# Shaping a nanobody against a Thermosipho transcriptional regulatory protein

The target, possibly one domain of this protein: MKTNEIKKGEKIFEEGQEANSVYLIKSGEVVVKFGQLEEKLEKNDVIGIESLINENYTESAIAHTDVKLTELTPEEFKELYSGTDVEKKAIKSFTKRTMKLLGWL

The starting nanobody (VHH): EVQLVESGGGLVQAGESLRLSCAASGSGFRISLAGWYRQPPGKQREGVAAILPGDRTYYAESVKGRFAISKANAKNTVYLQMNSLRPEDTAVYYCKVYIGGQLYWGQGTQVTVSS

Co-folded model of the target and the binder:
Amino acid sequence: MKTNEIKKGEKIFEEGQEANSVYLIKSGEVVVKFGQLEEKLEKNDVIGIESLINENYTESAIAHTDVKLTELTPEEFKELYSGTDVEKKAIKSFTKRTMKLLGWL
Amino acid sequence: EVQLVESGGGLVQAGESLRLSCAASGSGFRISLAGWYRQPPGKQREGVAAILPGDRTYYAESVKGRFAISKANAKNTVYLQMNSLRPEDTAVYYCKVYIGGQLYWGQGTQVTVSS
């Protein structure tokens, strides 16, 4: 588990890359790009949950401002956050984006 | 270039089953998420089933318990198992897949259910 500081405009991860990390946003704003969808995420949001389910990243994440992240392995995230509101919110947010992309929302 | 091949449609009697397939080729990427949609005669296209990352599934209320969506990653193929078919399930069925950062629609396959 480590803290990453990312400058505005830098990529955190790119769609299609092997997903080895999940990230908790500690400060700043991140834009996720998912096909034609863009959404801003902020403090206490989680990105990169594909790593928890052995999928490649399905969206790109880019720092919209300067950002501080906690980078976790899937094992660390499960140990700390499994069954918590943090995990539930992250899954709900990702699910909503995927359903929007498919045109169900 | 990505190509989708839909198959498994046809004419069946009420109460019978069909399995639709949607196979992707021409890409080095797996299908990330997918859905099945249908357009009944004279009606708008509607969502039927979706499969999201982690194999999480969602269904239209009208098909819950009768239809099942699944994905075979090794074949880059999405399936729709349709059981206990009814005349109101008659429609052109389309798959939609997200692969390599883009959405693709199948050409559609006719399913006709007679009484």
């Amino acid at each position: 588990m480590k803290t990453n500081e990312i400058k505005k405009g830098e990529k955190i991860f790119e769609e299609g890359q092997e997903a080895n990390s999940v990230y908790l946003i500690k400060s700043g704003e991140v834009v996720v790009k998912f096909g034609q969808l863009e959404e801003k995420l902020e403090k206490n949001d989680v990105i990169g949950i594909e790593s928890l389910i052995n999928e490649n990243y399905t969206e790109s994440a880019i720092a919209h401002t300067d950002v501080k992240l906690t980078e976790l392995t899937p094992e660390e995230f499960k140990e700390l956050y499994s069954g918590t509101d943090v995990e539930k919110k992250a899954i709900k947010s990702f699910t909503k984006r995927t359903m929007k992309l498919l045109g169900w929302l | 270039e990505v190509q989708l091949v839909e198959s498994g449609g046809g004419l069946v009697q009420a109460g019978e089953s069909l399995r639709l397939s949607c196979a992707a080729s021409g890409s080095g990427f797996r299908i990330s998420l997918a859905g099945w949609y249908r357009q009944p005669p004279g009606k708008q296209r509607e969502g039927v089933a979706a499969i999201l990352p982690g194999d999480r599934t969602y269904y239209a209320e009208s098909v819950k318990g009768r239809f099942a969506i699944s994905k075979a990653n090794a074949k880059n193929t999405v399936y729709l198992q349709m059981n206990s078919l009814r005349p109101e399930d008659t429609a052109v069925y389309y798959c939609k897949v997200y692969i390599g950062g883009q959405l693709y629609w199948g050409q559609g396959t006719q399913v006709t259910v007679s009484s």

The site centres on a helical stretch of the target bearing Phe94, Thr95, Thr98, Met99, Leu101 and Leu102. Around it lie the target's helical Ile53, strand residue Phe34, and loop residues including Glu15, Gly35, Glu55, Thr58 and Trp104. Numbering is sequential along each chain and follows no antibody scheme.

All structures and binding outcomes here are computed predictions, with no experiment behind them. Each mutant is built on the incumbent, the best design so far, and compared with it. Its mutations are kept only if it takes over.

## The CDR loops across the target helix

What happens with tyrosine in place of Ser32 (CDR1), lysine in place of Leu52 and arginine in place of Tyr59 (CDR2), and lysine in place of Tyr98 (CDR3)? Ser32 and Tyr59 only graze the target. Leu52 rests on target Thr98 and Met99, while Tyr98 engages target Glu15, Phe34, Gly35 and Leu101.

Result: The modelled interface deteriorates sharply. Tyr32 hydrogen-bonds to target Glu15 and Lys98 forms a salt bridge with it, but the lysines give up most of their predecessors' packing. The polar contacts probably cannot repay that loss.

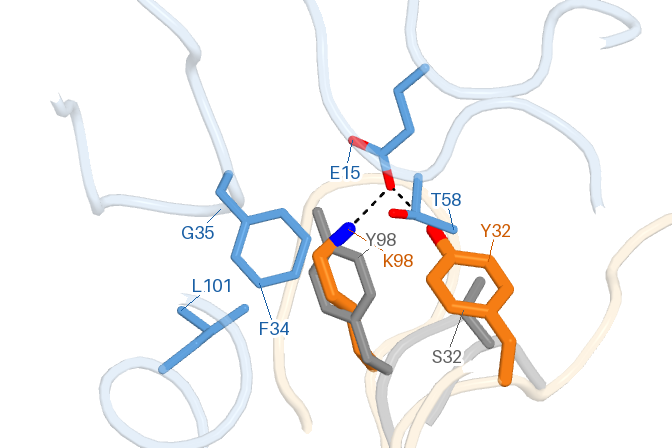
Lysine in place of Tyr98 and tyrosine in place of Ser32, with old side chains gray, new ones orange, and target Glu15, Phe34, Gly35, Thr58 and Leu101 blue. Only one of the repeated predictions is pictured each time, with dashes for its possible hydrogen bonds; the text counts only contacts that most of the models share.

Does leucine in place of Tyr59, which just brushes target Trp104, make a difference?

Result: Predicted binding is about the same, and the incumbent stays. Leucine makes equally faint contact, suggesting a peripheral position.

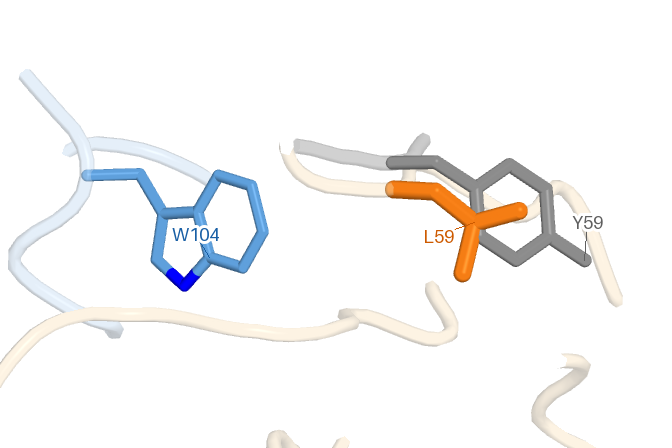
Leucine in place of Tyr59, beside target Trp104.

What about histidine in place of Arg30, asparagine in place of Leu52, tryptophan in place of Pro53 and isoleucine in place of Tyr98? Arg30 in CDR1 has no lasting partner, Pro53 in CDR2 lies against target Phe94, and the other two also touch the helix.

Result: This mutant underperforms in silico. The nanobody shifts its pose, with Trp53 reaching target Ile53, Ile91 and Phe94. Asn52 hardly makes contact and Ile98 lacks tyrosine's hydrogen bonds, either of which may contribute.

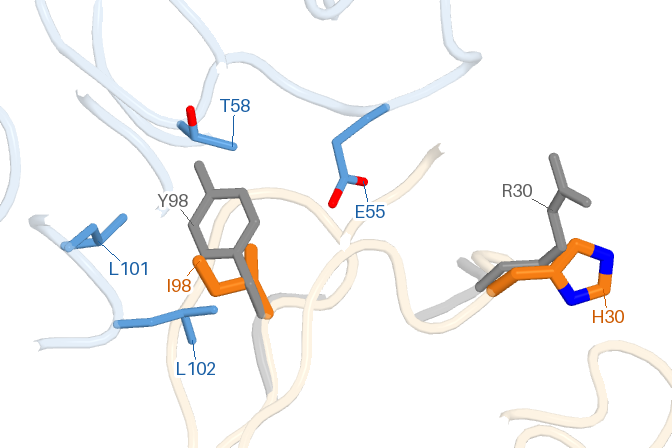
Isoleucine in place of Tyr98 and histidine in place of Arg30, with the old binder overlaid on the new pose near target Glu55, Thr58, Leu101 and Leu102.

How does the design fare with alanine in place of Leu103, a CDR3 residue that leans on target Leu101?

Result: The mutation is predicted to impair binding. Alanine loses the contact, and binder Lys96 and Tyr98 rearrange theirs. A methyl group seems too short to cover this hydrophobic spot.

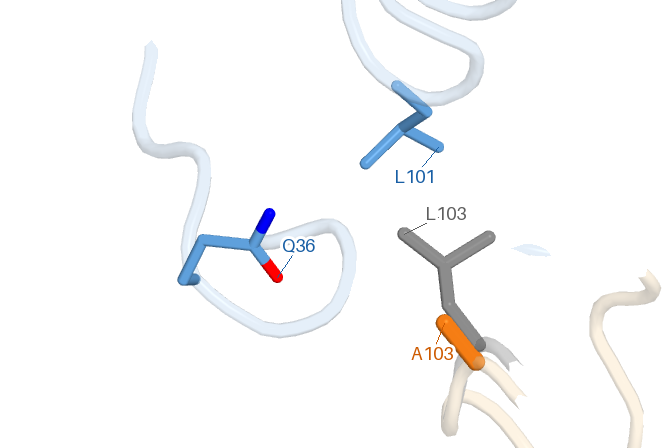
Alanine in place of Leu103, near target Gln36 and Leu101.

What follows from valine in place of Lys96 in CDR3? The lysine lies against target Leu102 and hydrogen-bonds to its backbone.

Result: The prediction hardly moves, so lysine stays. Val96 makes no lasting contact, which suggests that the lysine's bond brings little net benefit, perhaps because water serves a charged amine about as well.

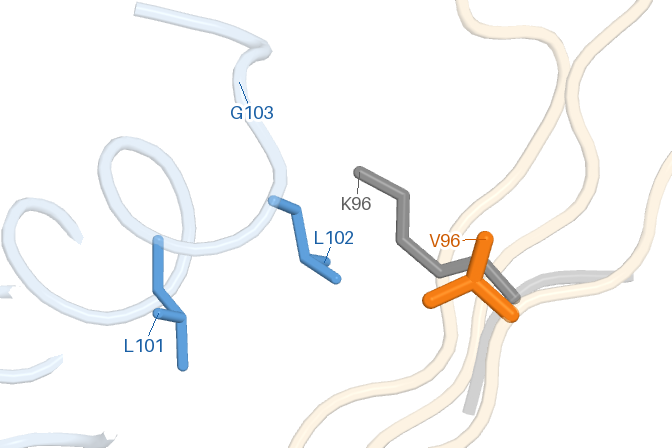
Valine in place of Lys96, near target Leu101, Leu102 and Gly103.

What comes of isoleucine in place of Leu33, serine in place of Gly54, methionine in place of Arg56 and valine in place of Leu103? Leu33 in CDR1 touches target Phe34, Thr98 and Leu102. In CDR2, Gly54 skims target Ile53 and Glu55, and Arg56 hydrogen-bonds to target Thr95. Leu103 meets target Leu101.

Result: Together they are predicted to diminish binding. Ile33 and Val103 keep the old partners and Ser54 settles against target Ile53, but the Arg56 bond goes and binder Leu52 leaves target Met99. The contacts single out no cause.

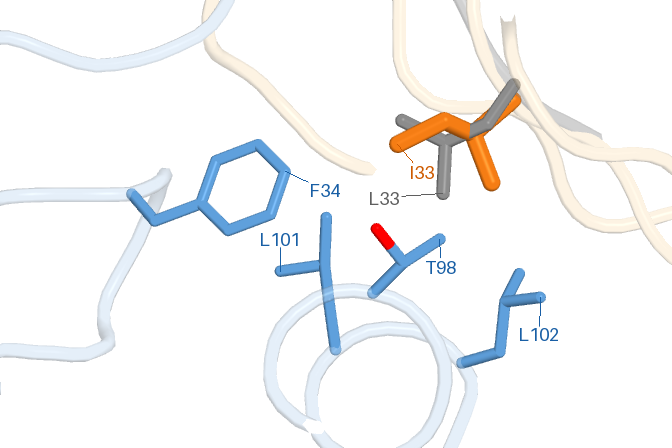
Isoleucine in place of Leu33, among target Phe34, Thr98, Leu101 and Leu102.

And asparagine in place of Pro53, with leucine in place of Gly101 in CDR3? The proline touches target Phe94, and the glycine's backbone hydrogen-bonds to target Glu15.

Result: The pair underperforms badly in silico. Asn53 adds a bond to target Glu55, but the backbone bond disappears and binder Leu33 and Tyr98 both leave target Phe34. Proline and glycine strongly influence backbone shape, so either loop may be distorted.

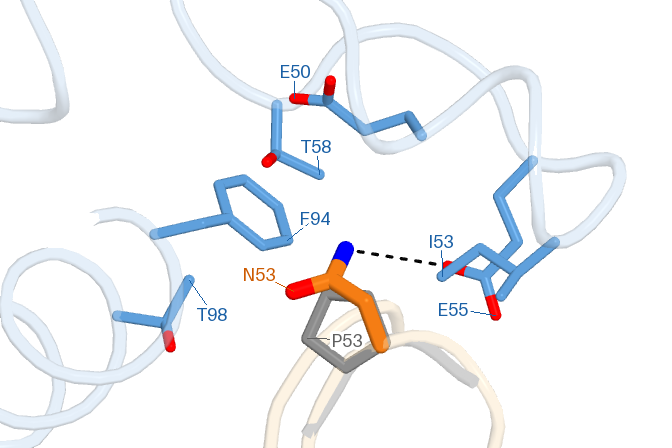
Asparagine in place of Pro53, near target Ile53, Glu55 and Phe94.

## CDR1, CDR2 and the surface from target Phe94 to Trp104

What does phenylalanine in place of Tyr58 do? This CDR2 ring sits on target Thr95 and Met99.

Result: Modelled binding is essentially unchanged, and the mutation is not adopted. Phenylalanine covers the same residues, so the hydroxyl appears dispensable.

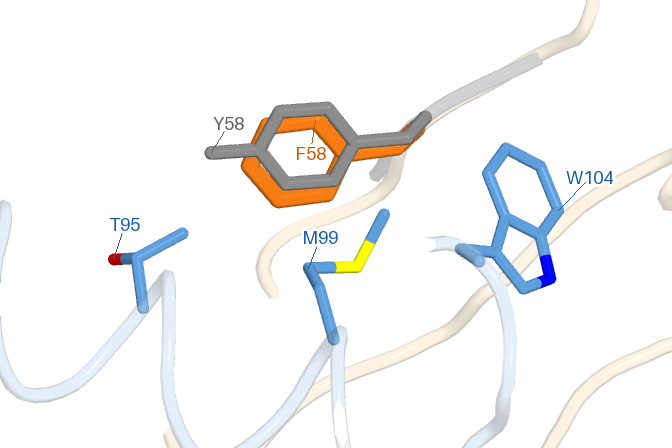
Phenylalanine in place of Tyr58, near target Thr95, Met99 and Trp104.

How about valine in place of Leu33, tryptophan in place of Pro53, asparagine in place of Gly54 and threonine in place of Gly101? Their present target partners include Phe34, Phe94, Ile53 (faintly) and Glu15, respectively.

Result: The modelled interface deteriorates. Trp53 spreads over target Ile49, Glu50, Ile53 and Phe94, but Val33 misses target Phe34 and Thr101 lacks the backbone bond to target Glu15. These losses may outweigh the added surface, or the large ring may itself fit poorly.

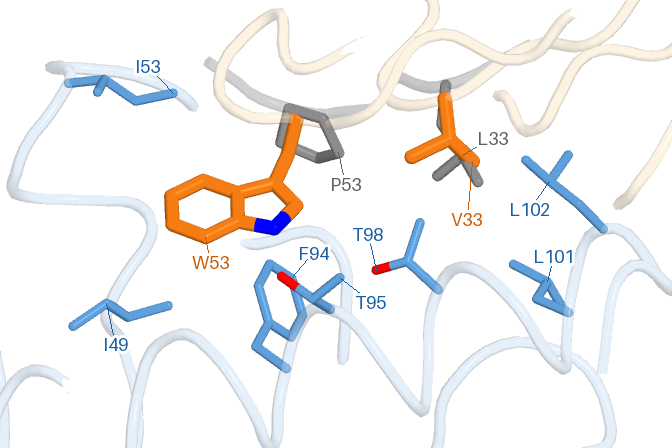
Tryptophan in place of Pro53 and valine in place of Leu33, near target Ile49, Ile53, Phe94, Thr98 and Leu102.

What is the effect of lysine in place of the binder's Gly35, with valine in place of Leu52? This CDR1 glycine scarcely reaches target Leu102, while the leucine spans target Thr98 and Met99.

Result: The combination is predicted to impair binding severely. Lys35 bonds to the backbone of target Leu102 and Gly103, while the binder's framework Tyr37 loses its hold on target Leu102 and Trp104. Lysine probably crowds the tyrosine out, though Val52 also falls short of target Met99.

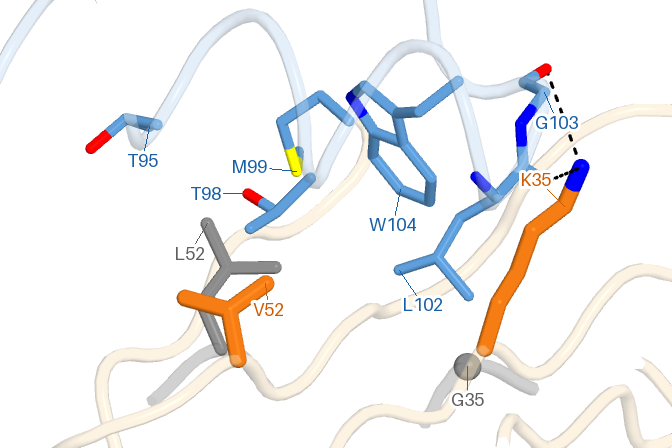
Valine in place of Leu52 and lysine in place of Gly35, near target Thr98, Met99, Leu102, Gly103 and Trp104.

What if isoleucine in place of Pro53 accompanies phenylalanine in place of Tyr58? The proline rests on target Phe94, the tyrosine on target Thr95 and Met99.

Result: This mutant outperforms in silico and becomes the incumbent, carrying both mutations. Binder Ile53 keeps target Phe94 and adds target Glu50 and Ile53, while Phe58 keeps the tyrosine's partners. Since phenylalanine alone is neutral, the gain probably comes from a branched hydrocarbon filling out this largely nonpolar patch.

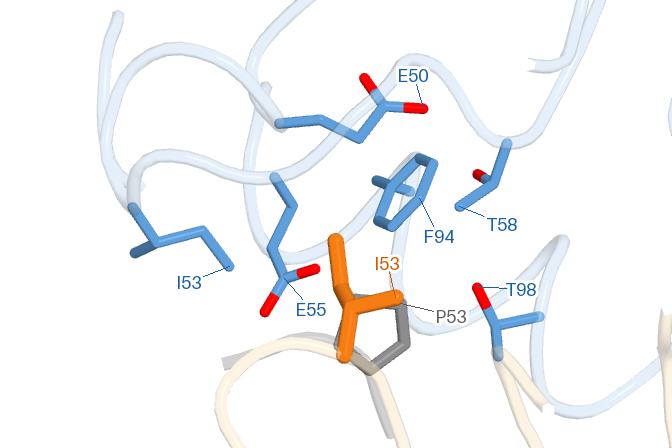
Isoleucine in place of Pro53, near target Glu50, Ile53, Glu55 and Phe94.

Where does glutamine in place of Leu33, with aspartate in place of Gly100, lead? Leu33 still touches target Phe34, Thr98 and Leu102, and Gly100 in CDR3 grazes target Glu15.

Result: The pair is predicted to diminish binding. Gln33 retains only target Thr98, and Asp100 brings a negative charge near target Glu15. Lost packing and charge repulsion are both plausible causes.

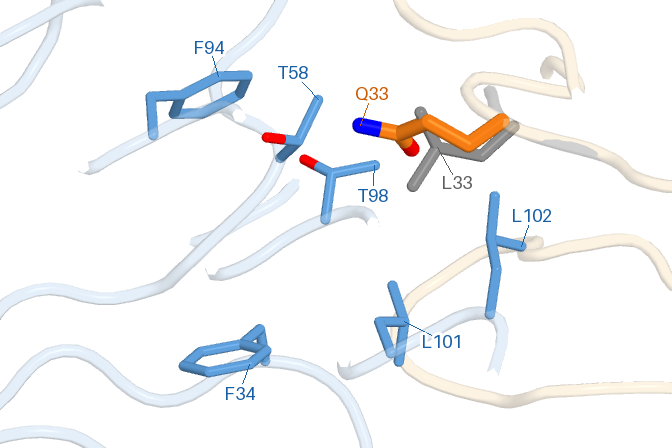
Glutamine in place of Leu33, near target Phe34, Thr98 and Leu102.

How does histidine in place of Leu33 fare alone, facing those same three target residues?

Result: It is predicted to boost binding, and His33 joins the incumbent. The ring keeps target Thr98 and Leu102 and trades target Phe34 for Thr58 and Phe94. A flat, partly polar ring may suit this mix of threonines and hydrophobic side chains.

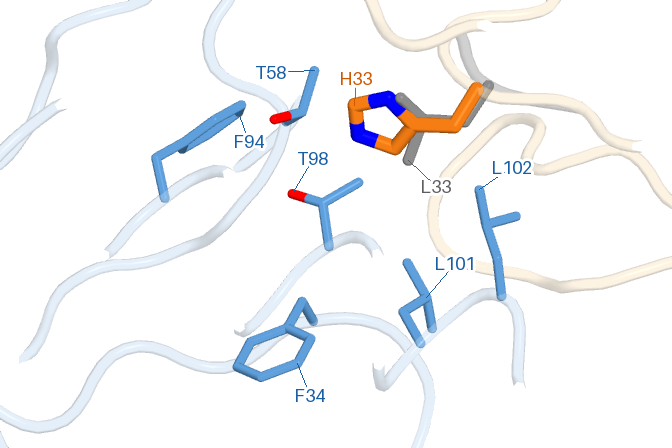
Histidine in place of Leu33, among target Phe34, Thr58, Phe94, Thr98 and Leu102.

## CDR2 and the rim around target Thr95

What happens with proline in place of Arg56, which hydrogen-bonds to target Thr95?

Result: The mutant ties in silico, and the incumbent stands. Pro56 has no stable partner, while binder Leu52 picks up target Met99. The arginine's bond seems to be worth little.

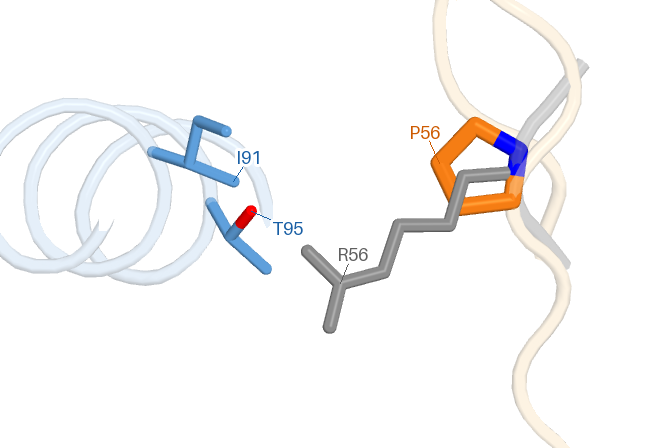
Proline in place of Arg56, near target Ile91 and Thr95.

What about methionine in place of Phe58, the ring over target Thr95 and Met99?

Result: The modelled interface deteriorates. Met58 touches only target Met99, which binder Ala50 now loses. A flexible chain probably covers the helix less well than either aromatic ring.

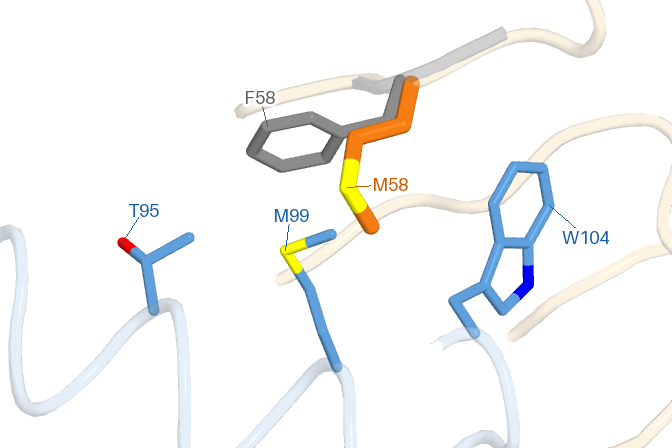
Methionine in place of Phe58, near target Thr95, Met99 and Trp104.

How does tyrosine in place of the binder's Ile53 perform? In the incumbent, this isoleucine touches target Ile53, Glu55, Thr58 and Phe94.

Result: Tyrosine is predicted to impair binding greatly. Only target Ile53 and Phe94 remain in contact. The patch seems to prefer a compact, branched shape, consistent with both tryptophan-bearing mutants.

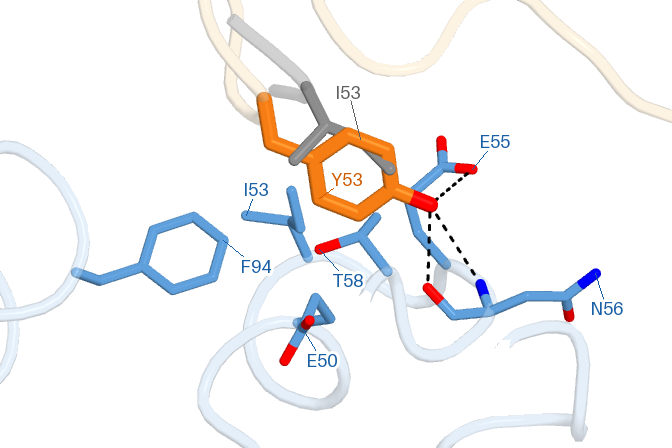
Tyrosine in place of binder Ile53, near target Ile53, Glu55, Thr58 and Phe94.

What comes of methionine in place of Ala50 and tyrosine in place of Arg56? Ala50 in CDR2 nestles against target Met99 and Trp104, and Arg56 bonds to target Thr95.

Result: In silico, the mutant underperforms. Met50 adds target Leu102, while Tyr56 finds no lasting partner. Since proline drops the same bond harmlessly, crowding at position 50 is a reasonable but unproven suspect.

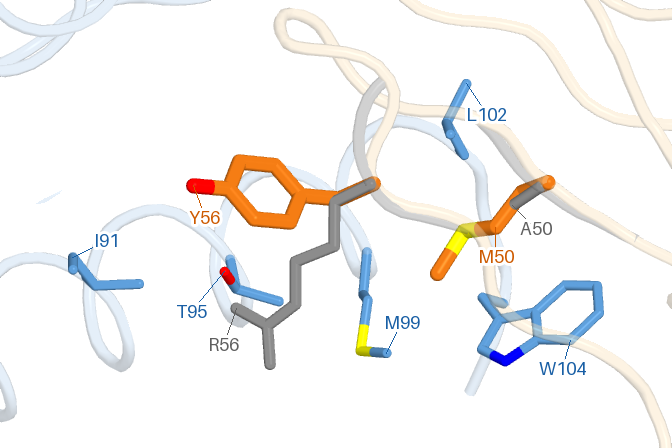
Methionine in place of Ala50 and tyrosine in place of Arg56, near target Thr95, Met99, Leu102 and Trp104.

And asparagine in place of His33, with serine in place of the binder's Ile53? Both old side chains touch target Thr58 and Phe94, among others.

Result: The modelled interface deteriorates steeply. Ser53 hydrogen-bonds to target Glu55 and Asn33 keeps target Thr98 and Leu102, but neither reaches target Thr58 or Phe94. The smaller polar groups probably leave that surface poorly covered.

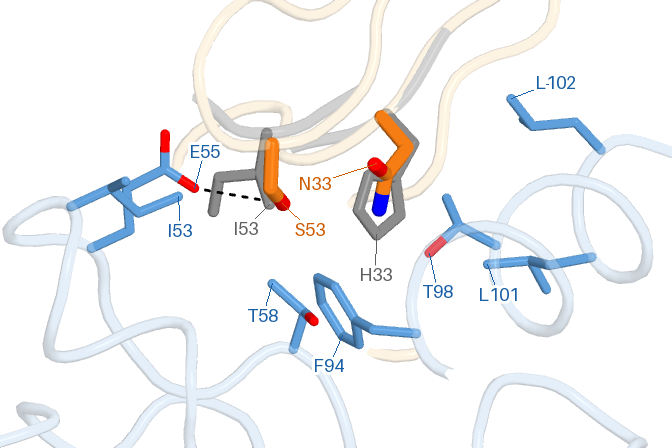
Asparagine in place of His33 and serine in place of binder Ile53, near target Glu55, Thr58, Phe94, Thr98 and Leu102.

What follows from serine in place of Phe29 and alanine in place of Ser32 in CDR1, with glycine in place of Asp55 and proline in place of Arg56 in CDR2? Phe29 and Asp55 have no regular partners, Ser32 brushes target Thr58, and Arg56 bonds to target Thr95.

Result: The set is predicted to improve binding, and all four are kept. None of the new residues makes firm contact. Binder Leu52 regains target Met99, and binder Tyr98 leaves target Glu15 for target Phe34 and the backbone of target Thr58. Altered loop shape, or removing an acid near target Glu55, might help, but the contacts do not settle the cause.

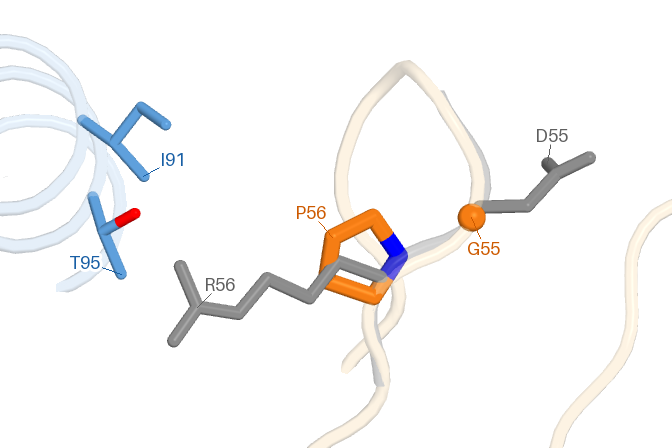
Proline in place of Arg56 and glycine in place of Asp55, near target Ile91 and Thr95.

## The whole interface

The best design carries Ser29, Ala32, His33, Ile53, Gly55, Pro56 and Phe58. It far outperforms the starting nanobody in silico, and its interface is modelled with confidence.

Its sequence: EVQLVESGGGLVQAGESLRLSCAASGSGSRIAHAGWYRQPPGKQREGVAAILIGGPTFYAESVKGRFAISKANAKNTVYLQMNSLRPEDTAVYYCKVYIGGQLYWGQGTQVTVSS

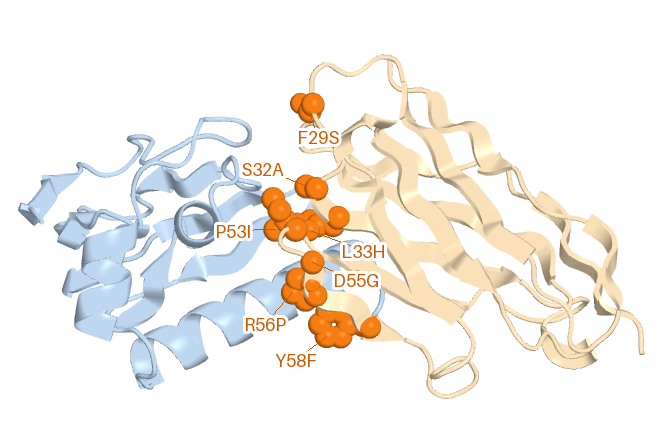
The final complex, with the target pale blue, the binder pale orange and side chains that differ from the start as orange spheres.

The predictions favor close, well-shaped packing along the target helix. The clearest preferences are histidine at binder position 33 and isoleucine at 53, which together cover target Phe94. An aromatic ring at 58 suits target Thr95 and Met99, and leucine at 103 reaches target Leu101 where alanine cannot.

They also favor keeping the binder's Leu52, Tyr98 and Gly101, along with small residues at 35 and 50, where framework Tyr37 meets target Leu102 and Trp104. That evidence is less direct, since it comes from combined mutations. Binder positions 56, 59 and 96 each tolerate the single substitution tried.

The models argue against large aromatic or small polar side chains at binder position 53, and against giving up packing to gain a hydrogen bond or salt bridge. On this target, predicted binding appears to depend more on how a side chain fits than on its size or the polar bonds it adds.